Client: The target is a (2Fe-2S) ferredoxin domain-containing protein from Clostridiaceae, or possibly one domain of it, and the binder is a 79-residue minibinder.

The target sequence is: MIILSVCVSSTCHLNGSYNVVTTFQQIIEERNLSNKVELKLVFCLGNCKKGKGVSVKIDDSEIYSVLEVTATKFFETEVLPKLNL

The starting binder is: NANLAKFIKSAEEARMVIDEMRRTLEMLGEHESIENNKEFLREAKGMSPDFVLSLMPLLFVRFPYVMRRVMRKLAEEQN

Computed backbone of the complex, before any changes:
């Protein structure tokens, strides 16, 4: 089980966390990944104050900055390879 | 779905939704999901009520079945 943490702080809310969460949830459902990926909503990842993106973490990874328009590519390039499909 | 979020119009209603979500998740019994989601909902209770109200559409996306159960239960208790 991979934990995909998405920041929903007030800053990340303004930067579009709703749209990033929506994209990730849709991929998880459409590809039947609910038993392999859990979306975790967090109010702070420790470094979400700067930049235009939404802060995202894969388990204990570094913090990524993810935009709505890049969210699908991020999931496919950074999350899917870790699922050993 | 987004239409259900429109029925939550006040900070008081948003807090009631958060409390009922916690109860519903405990009843559904997914251990790992329950712990992560309980932590999130506990932290949400400590946030500004107006900010929590702004998060409601996101909660319908993330927890659609839980939110539907919660809204049905709260609507029944209102009548």
């Amino acid at each position: 089980m991979i934990i995909l943490s998405v920041c929903v702080s007030s800053t990340c809310h303004l930067n579009g966390s709703y749209n990033v969460v929506t994209t990730f949830q849709q991929i998880i459902e459409e590809r039947n990944l609910s038993n392999k990926v859990e979306l975790k909503l967090v109010f702070c990842l420790g470094n979400c104050k700067k930049g235009k993106g939404v802060s995202v973490k894969i388990d204990d990874s570094e913090i990524y900055s993810v935009l709505e328009v890049t969210a699908t590519k991020f999931f496919e390039t950074e999350v899917l390879p870790k699922l050993n499909l | 779905n987004a239409n259900l979020a429109k029925f939550i119009k006040s900070a008081e209603e948003a807090r009631m939704v958060i409390d009922e979500m916690r109860r519903t998740l405990e009843m559904l019994g997914e251990h790992e999901s329950i712990e992560n989601n309980k932590e999130f909902l506990r932290e949400a209770k400590g946030m500004s009520p107006d900010f929590v109200l702004s998060l409601m559409p996101l909660l319908f996306v993330r927890f659609p079945y839980v939110m539907r159960r919660v809204m049905r239960k709260l609507a029944e208790e209102q009548n």

What is the site like?

Consultant: It spans helix, strand and loop, with a hydrophobic patch formed by the target's Val8, Tyr18, Leu41 and Phe43 and polar residues around it. The binder's third and fourth helices lie against it. All structures and binding effects here are computed, with nothing measured in an assay.

Client: What happens with serine 33 to arginine, asparagine 36 to tryptophan and glutamate 39 to tyrosine, all in binder helix 3? Asn36 hydrogen-bonds to target Glu38 and rests on Lys40, while Ser33 grazes the former and Glu39 the latter.

Consultant: Predicted affinity falls sharply, and the mutant has no reliable placement. Three bulky side chains may crowd this polar edge, though their effects cannot be separated.

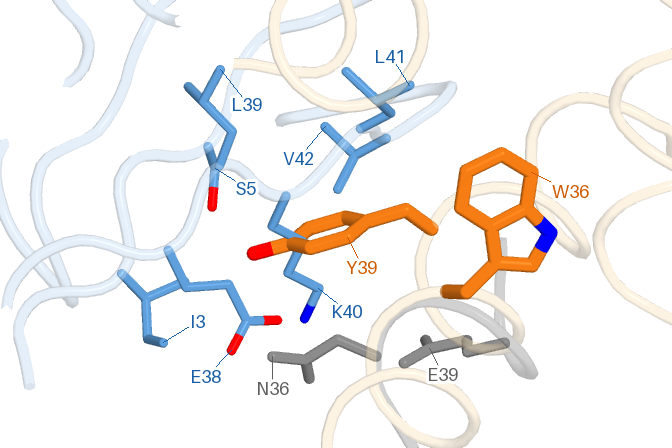
Asparagine 36 to tryptophan and glutamate 39 to tyrosine are overlaid on the earlier pose near target Glu38 and Lys40, with old side chains gray, new ones orange and target residues blue. Here and below, any dashes link polar atoms that lie close in one sampled model; the discussion ignores those that don't recur across predictions.

Client: What about asparagine 36 to lysine, methionine 47 to tyrosine and proline 57 to phenylalanine? Asn36 bonds to target Glu38, loop residue Met47 touches target Phe43, and Pro57 in helix 4 meets target Tyr18.

Consultant: This is expected to be a much weaker binder. No dependable complex emerges, so crowding by the two new rings is only a guess.

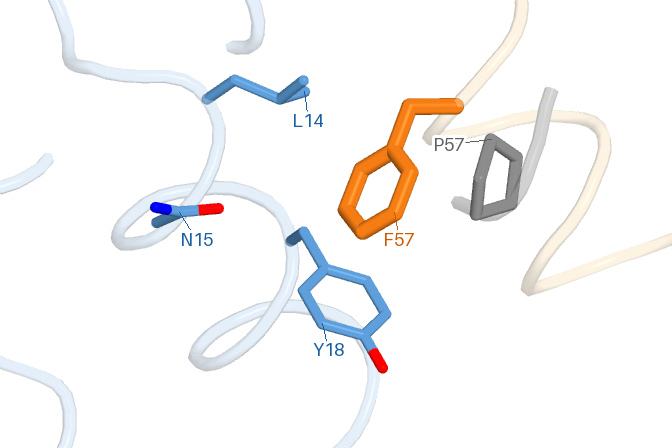
Proline 57 to phenylalanine is shown near target Leu14, Asn15 and Tyr18.

Client: And arginine 62 to histidine alone? Arg62, in helix 4, hydrogen-bonds to the backbone of target Leu39 and lies against Leu39 and Leu41.

Consultant: In this sequence it is predicted to be very harmful, and the docking becomes uncertain. The shorter histidine may miss that backbone bond, with nothing here to compensate.

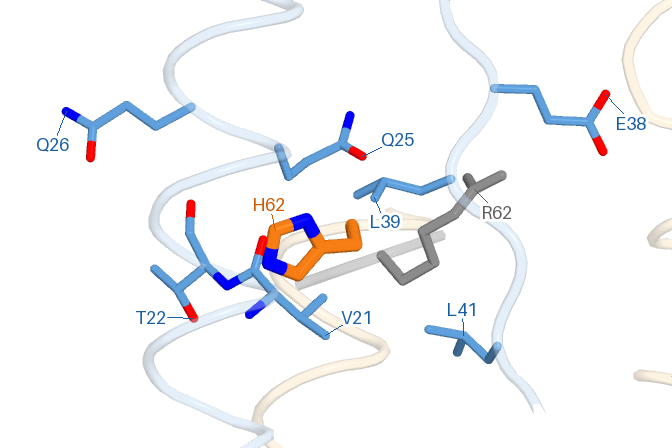
Arginine 62 to histidine is overlaid on the earlier pose near target Gln25, Leu39 and Leu41.

Client: Take glutamate 32 to tyrosine with leucine 58 to proline. Glu32 in helix 3 brushes target Met1 and Glu38, and Leu58 in helix 4 nestles among target Val8, Tyr18, Val21 and Leu41.

Consultant: That is a far poorer predicted binder, with no clear binding mode. Proline probably disturbs the helix and removes central packing, though the tyrosine may contribute.

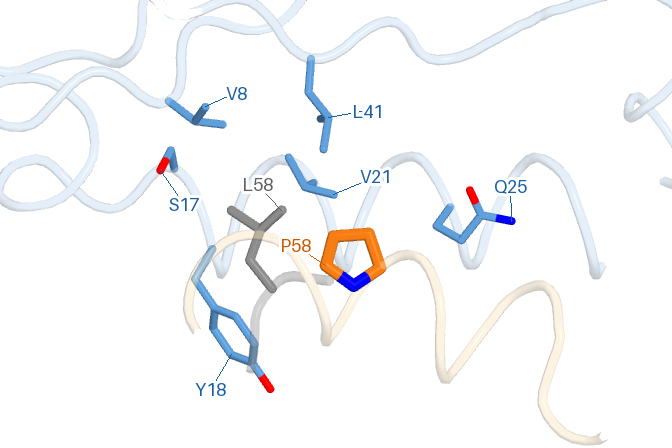
Leucine 58 to proline is laid onto the earlier pose among target Val8, Tyr18, Val21 and Leu41.

Client: How about glutamate 43 to proline, leucine 58 to methionine and arginine 62 to methionine? Binder Glu43 leans on target Phe43, Leu58 fills the hydrophobic patch, and Arg62 bonds to target Leu39.

Consultant: Together they are predicted to diminish binding greatly. The new contacts are unresolved, but proline could distort helix 3, and methionine's side chain cannot donate arginine's hydrogen bond.

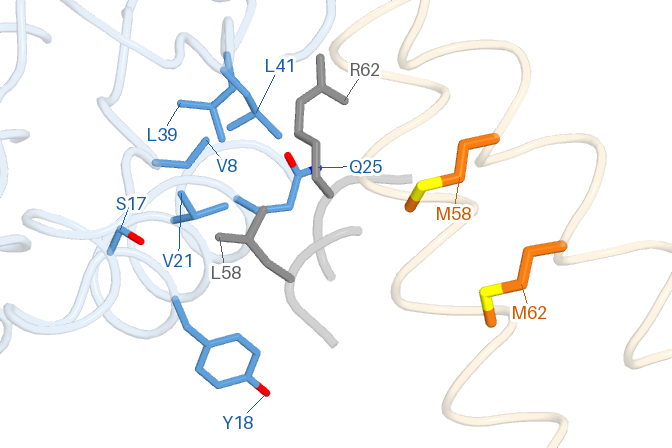
Leucine 58 to methionine and arginine 62 to methionine are overlaid on the earlier pose by target Tyr18, Leu39 and Leu41.

Client: What does phenylalanine 40 to lysine do? That helix 3 ring sits against target Val8, Leu41 and Phe43.

Consultant: Predicted affinity falls steeply, and no trustworthy pose remains. This single mutation suggests that the patch needs a nonpolar partner and resists burying a charge.

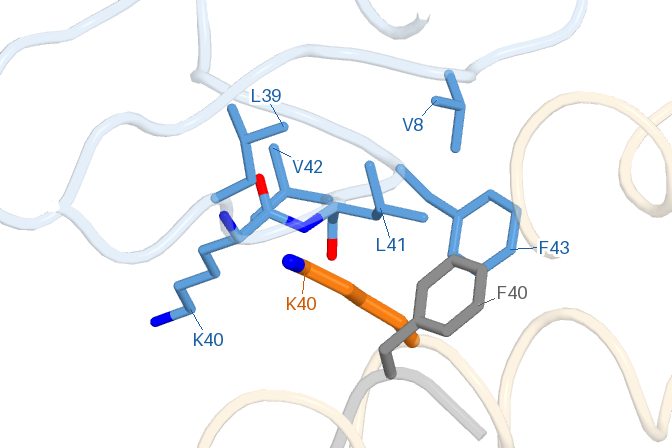
Phenylalanine 40 to lysine is laid onto the earlier pose beside target Val8, Leu41 and Phe43.

Client: Consider glutamate 26 to aspartate in helix 2 and leucine 74 to arginine in helix 4. Neither original residue has lasting contact with the target.

Consultant: The pair is predicted to be helpful, and this mutant becomes the working design, on which further mutations are made. Neither new residue engages the target, so contacts do not explain the gain.

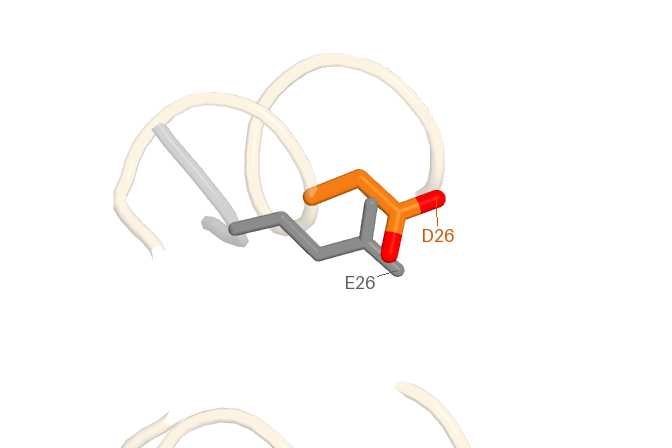
Glutamate 26 to aspartate is shown with no target residue close enough to draw.

Client: And asparagine 3 to aspartate, in helix 1, off the interface?

Consultant: It is predicted to be harmless, with no real gain, so it is left out. Asp3 also makes no steady target contact, which probably accounts for that.

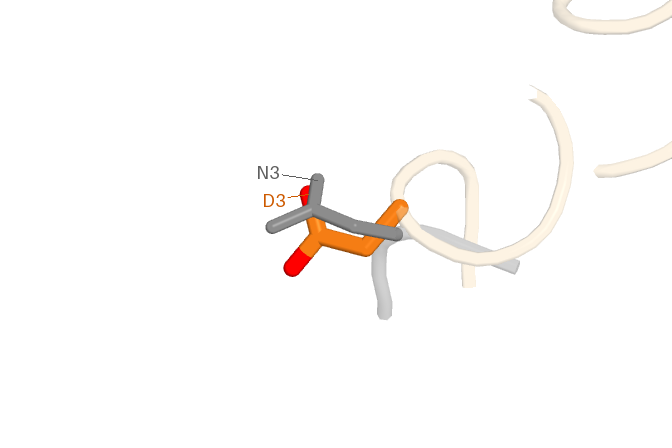
Asparagine 3 to aspartate appears without any nearby target residue.

Client: What of phenylalanine 51 to tyrosine with arginine 62 to histidine? Phe51 in helix 4 contacts target Ser9, Ser10, His13 and Phe43, while Arg62 holds the backbone of target Leu39.

Consultant: The mutant is expected to be a far weaker binder than the working design. It cannot be placed reliably, and either the added hydroxyl or the missing arginine could be responsible.

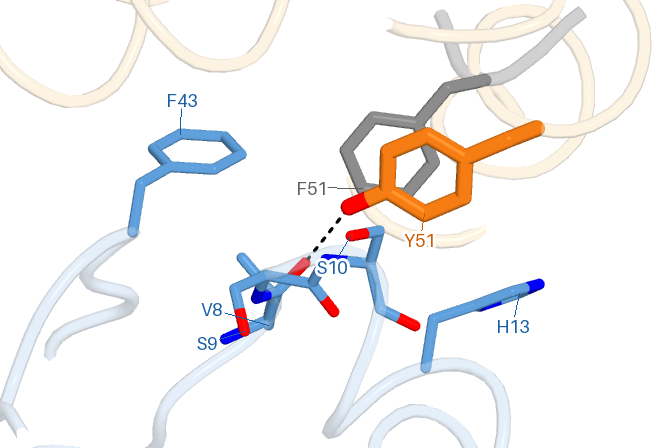
Phenylalanine 51 to tyrosine is shown with target Ser9, Ser10, His13 and Phe43.

Client: Suppose we combine isoleucine 34 to valine, arginine 42 to glutamate and arginine 62 to histidine. Ile34 and Arg42 in helix 3 have no steady target partners, and Arg62 touches target Leu39 and Leu41.

Consultant: Predicted affinity rises greatly, and all three enter the working design. His62 hydrogen-bonds to target Gln25 and rests on Leu41. Relative to the previous working design, binder Ser33 and Asn36 gain hydrogen bonds to target Glu38, Leu58 gains contact with target Val21, and Pro57 eases off target Tyr18. Since the same histidine fares badly in earlier mutants, the helix 3 mutations may adjust the binder's shape to suit it.

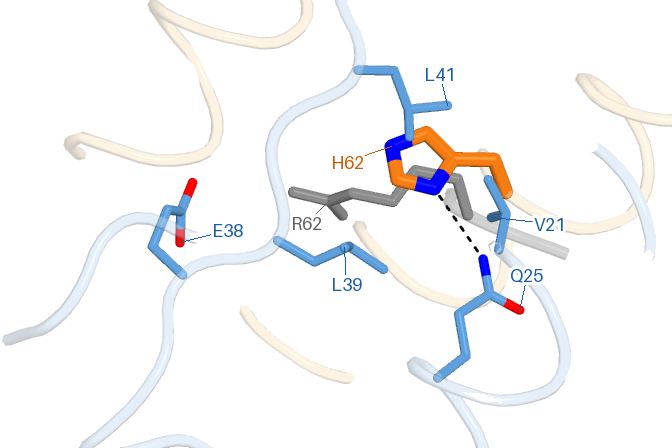
Arginine 62 to histidine is shown beside target Gln25, Leu39 and Leu41.

Client: How do valine 61 to aspartate and tyrosine 65 to leucine fare? In helix 4, Val61 touches target Tyr18 and Thr22, and Tyr65 covers target Gln25, Glu29 and Leu39.

Consultant: They are predicted to be severely harmful, leaving the pose undetermined. Aspartate may put charge into a nonpolar contact, and leucine may cover less surface than the ring.

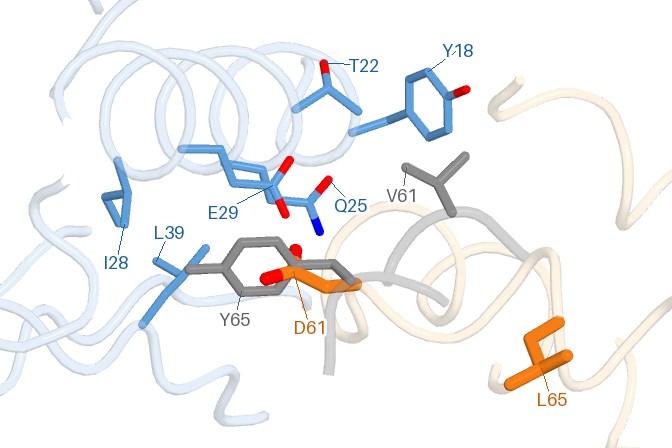
Valine 61 to aspartate and tyrosine 65 to leucine are overlaid on the earlier pose near target Tyr18, Thr22, Gln25 and Glu29.

Client: What about leucine 55 to tryptophan, proline 57 to phenylalanine and tyrosine 65 to leucine? Along helix 4, Leu55 meets target Phe43, Pro57 skims target Tyr18, and Tyr65 spans target Gln25, Glu29 and Leu39.

Consultant: This is a much poorer predicted binder, without a convincing docked arrangement. The larger rings may not fit, and losing Tyr65 is again a suspect.

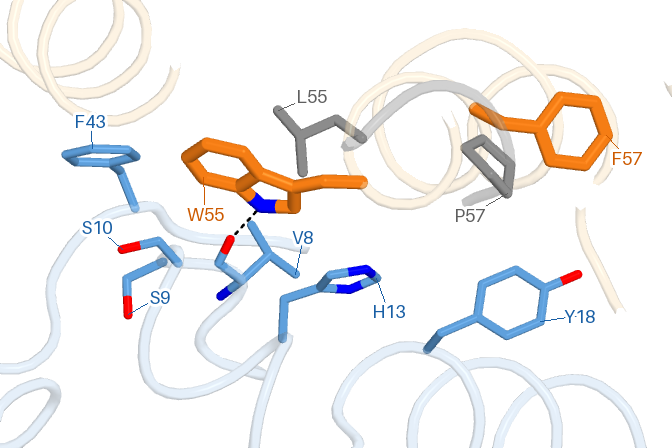
Leucine 55 to tryptophan and proline 57 to phenylalanine appear near target His13, Tyr18 and Phe43.

Client: And arginine 22 to tyrosine? Binder Arg22, in helix 2, has no persistent target contact.

Consultant: It is predicted to diminish binding sharply. Tyr22 stays off the target too, yet binder Ser33 loses its bond to target Glu38, Leu58 leaves target Val21, and Tyr65 leaves target Gln25, while His62 picks up target Leu39. The effect seems indirect, perhaps through altered packing of the binder's helices.

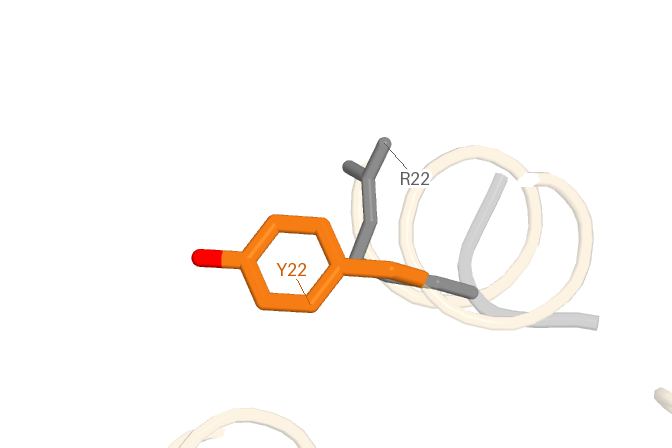
Arginine 22 to tyrosine is shown with no target residue in drawing range.

Client: Take phenylalanine 7 to arginine, methionine 47 to alanine and phenylalanine 51 to tyrosine. Phe7 in helix 1 is off the interface, Met47 touches target Phe43, and Phe51 meets target Ser9, Ser10, His13 and Phe43.

Consultant: Predicted affinity falls. Tyr51 hydrogen-bonds to the backbone of target Val8, Ser9 and Ser10 but loses His13, and neither Ala47 nor Arg7 holds a target contact. The new bonds may not repay the lost packing, or Arg7 may unsettle the fold.

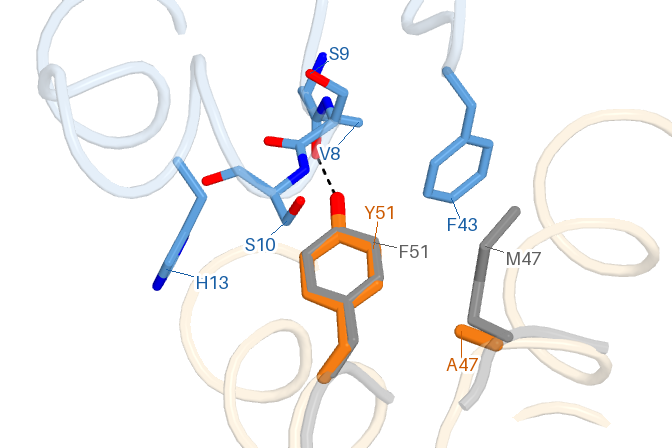
Phenylalanine 51 to tyrosine and methionine 47 to alanine are shown with target Val8, Ser9, Ser10, His13 and Phe43.

Client: What does asparagine 37 to leucine do? Asn37 sits in helix 3 with no regular target partner.

Consultant: It is predicted to boost binding and joins the working design. Leu37 has no steady target contact either, but binder Phe40 now reaches target Val42, Leu55 reaches target His13, and Glu32 meets target Glu38, while binder Arg69 loses some packing against Glu38. Leucine favors helices more than asparagine does, so it may steady the binding face.

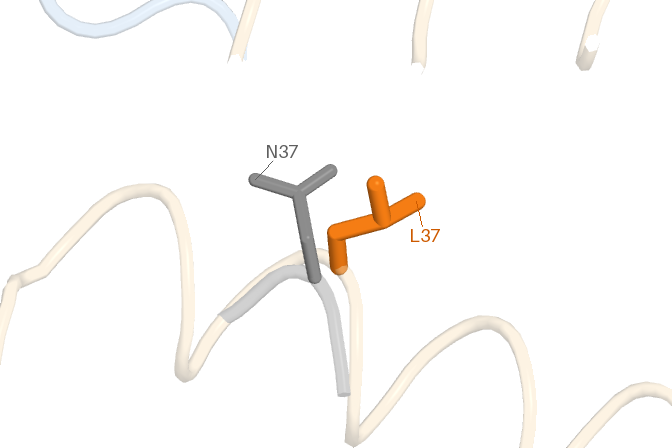
Asparagine 37 to leucine appears with no target residue near enough to include.

Client: How about glutamate 32 to aspartate and glutamate 43 to aspartate? Binder Glu32 lies against the like-charged target Glu38, and Glu43 against target Phe43.

Consultant: Predicted affinity is essentially unchanged, and the working design stands. Asp32 only grazes target Glu38, while Asp43 keeps its contact. Reduced repulsion may offset reduced packing.

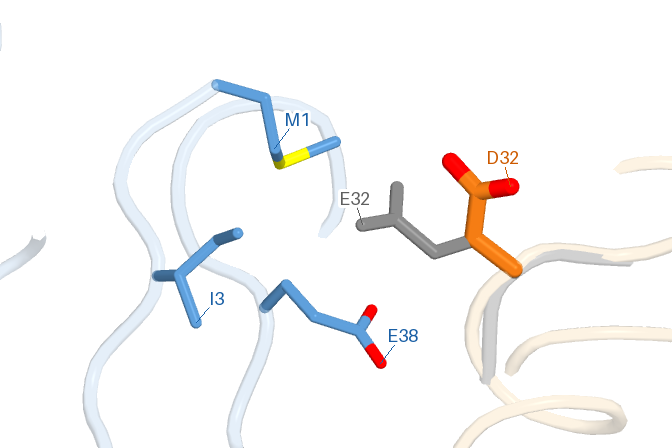
Glutamate 32 to aspartate is shown near target Met1, Ile3 and Glu38.

Client: Consider phenylalanine 40 to lysine, serine 54 to lysine and histidine 62 to glutamate. Phe40 covers target Val8, Leu41, Val42 and Phe43, while in helix 4 Ser54 hydrogen-bonds to target His13 and His62 to target Gln25.

Consultant: The combination is predicted to be highly harmful, and its contacts cannot be assigned. Lys40 could suffice, given its earlier effect alone, although both hydrogen bonds are also at risk.

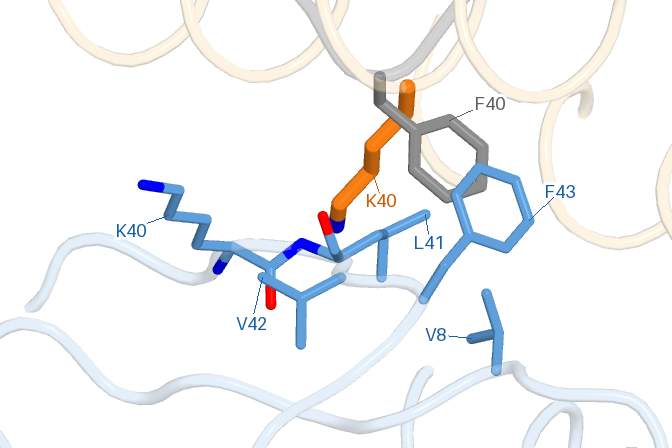
Phenylalanine 40 to lysine is overlaid on the earlier pose by target Val8, Leu41, Val42 and Phe43.

Client: And tyrosine 65 to aspartate? The ring lies across target Gln25, Glu29 and Leu39.

Consultant: That mutant is expected to be a much weaker binder, with no settled position on the target. Aspartate probably gives up the ring's broad packing and may also repel target Glu29.

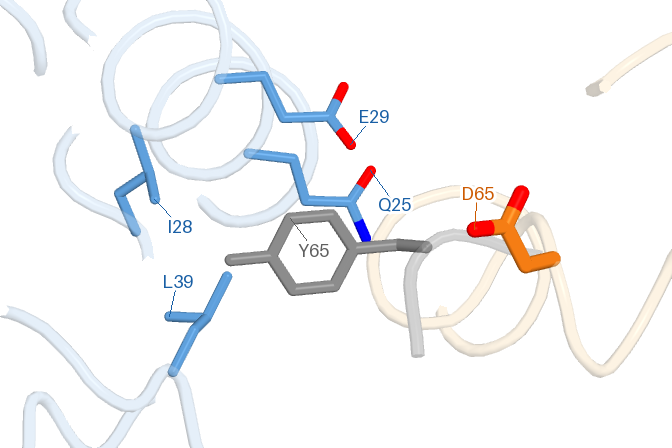
Tyrosine 65 to aspartate is laid onto the earlier pose near target Gln25, Ile28, Glu29 and Leu39.

Client: What about phenylalanine 51 to tyrosine, serine 54 to histidine and leucine 58 to glutamate? Phe51 touches target Ser9, Ser10, His13 and Phe43, Ser54 bonds to target His13, and Leu58 sits among target Val8, Tyr18, Val21 and Leu41.

Consultant: Predicted affinity falls a long way. Tyr51 keeps only target Ser10 and Phe43, His54 hardly reaches target His13, and binder Leu55 loses that histidine. Glu58 hydrogen-bonds to target His13 and Ser17 and still touches Val8, but leaves Tyr18, Val21 and Leu41. The polar bonds likely cannot replace the hydrophobic packing.

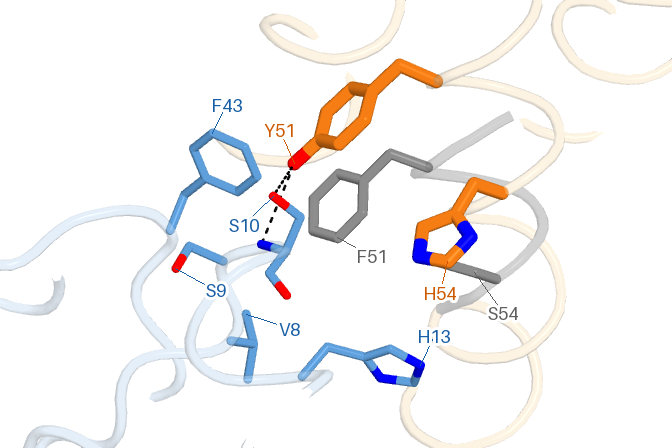
Phenylalanine 51 to tyrosine and serine 54 to histidine appear with target Ser10, His13 and Phe43.

Client: Which design is best overall?

Consultant: It carries glutamate 26 to aspartate, isoleucine 34 to valine, asparagine 37 to leucine, arginine 42 to glutamate, arginine 62 to histidine and leucine 74 to arginine. It is a far better predicted binder than the start, and its interface is modelled with confidence.

Its sequence is: NANLAKFIKSAEEARMVIDEMRRTLDMLGEHESVENLKEFLEEAKGMSPDFVLSLMPLLFVHFPYVMRRVMRKRAEEQN

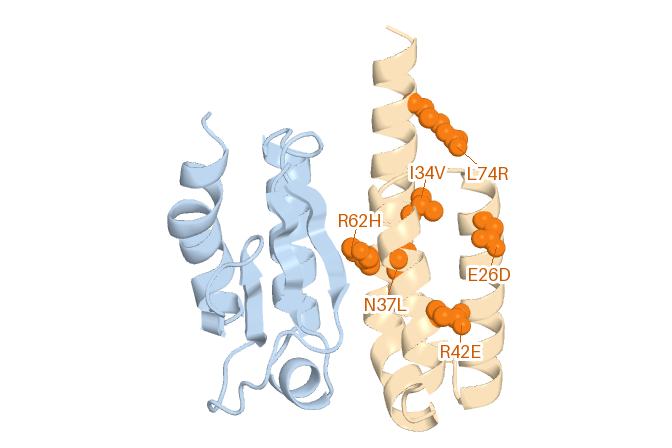
The whole final complex is shown with the target pale blue, the binder pale orange and the side chains that differ from the start as orange spheres.

Client: So what does this target want from a binder?

Consultant: The predictions favor a hydrophobic center. Binder Phe40 and Leu58 cover target Val8 and Leu41, Met47, Phe51 and Leu55 surround target Phe43, and Val61 meets target Tyr18. Tyr65 adds a broad ring over target Gln25, Glu29 and Leu39.

Around that center, the favored design has polar partners. Binder Ser33 and Asn36 hydrogen-bond to target Glu38, Ser54 to target His13, His62 to target Gln25, and Arg72 to target Ser34. Binder Arg68 and Arg69 form salt bridges with target Glu29 and Glu38, respectively, though no mutant tests those arginines. Supporting positions matter too: Leu37 is predicted to help without a steady target contact, and histidine at 62 is favored only alongside Val34 and Glu42.

The predictions argue against lysine at binder position 40, aspartate at 65 and tyrosine at 22. Less certainly, because those mutations come in groups, they disfavor charges at 58 and 61, new prolines in the contact helices, bulkier rings on the binding face, and trading hydrophobic packing for hydrogen bonds.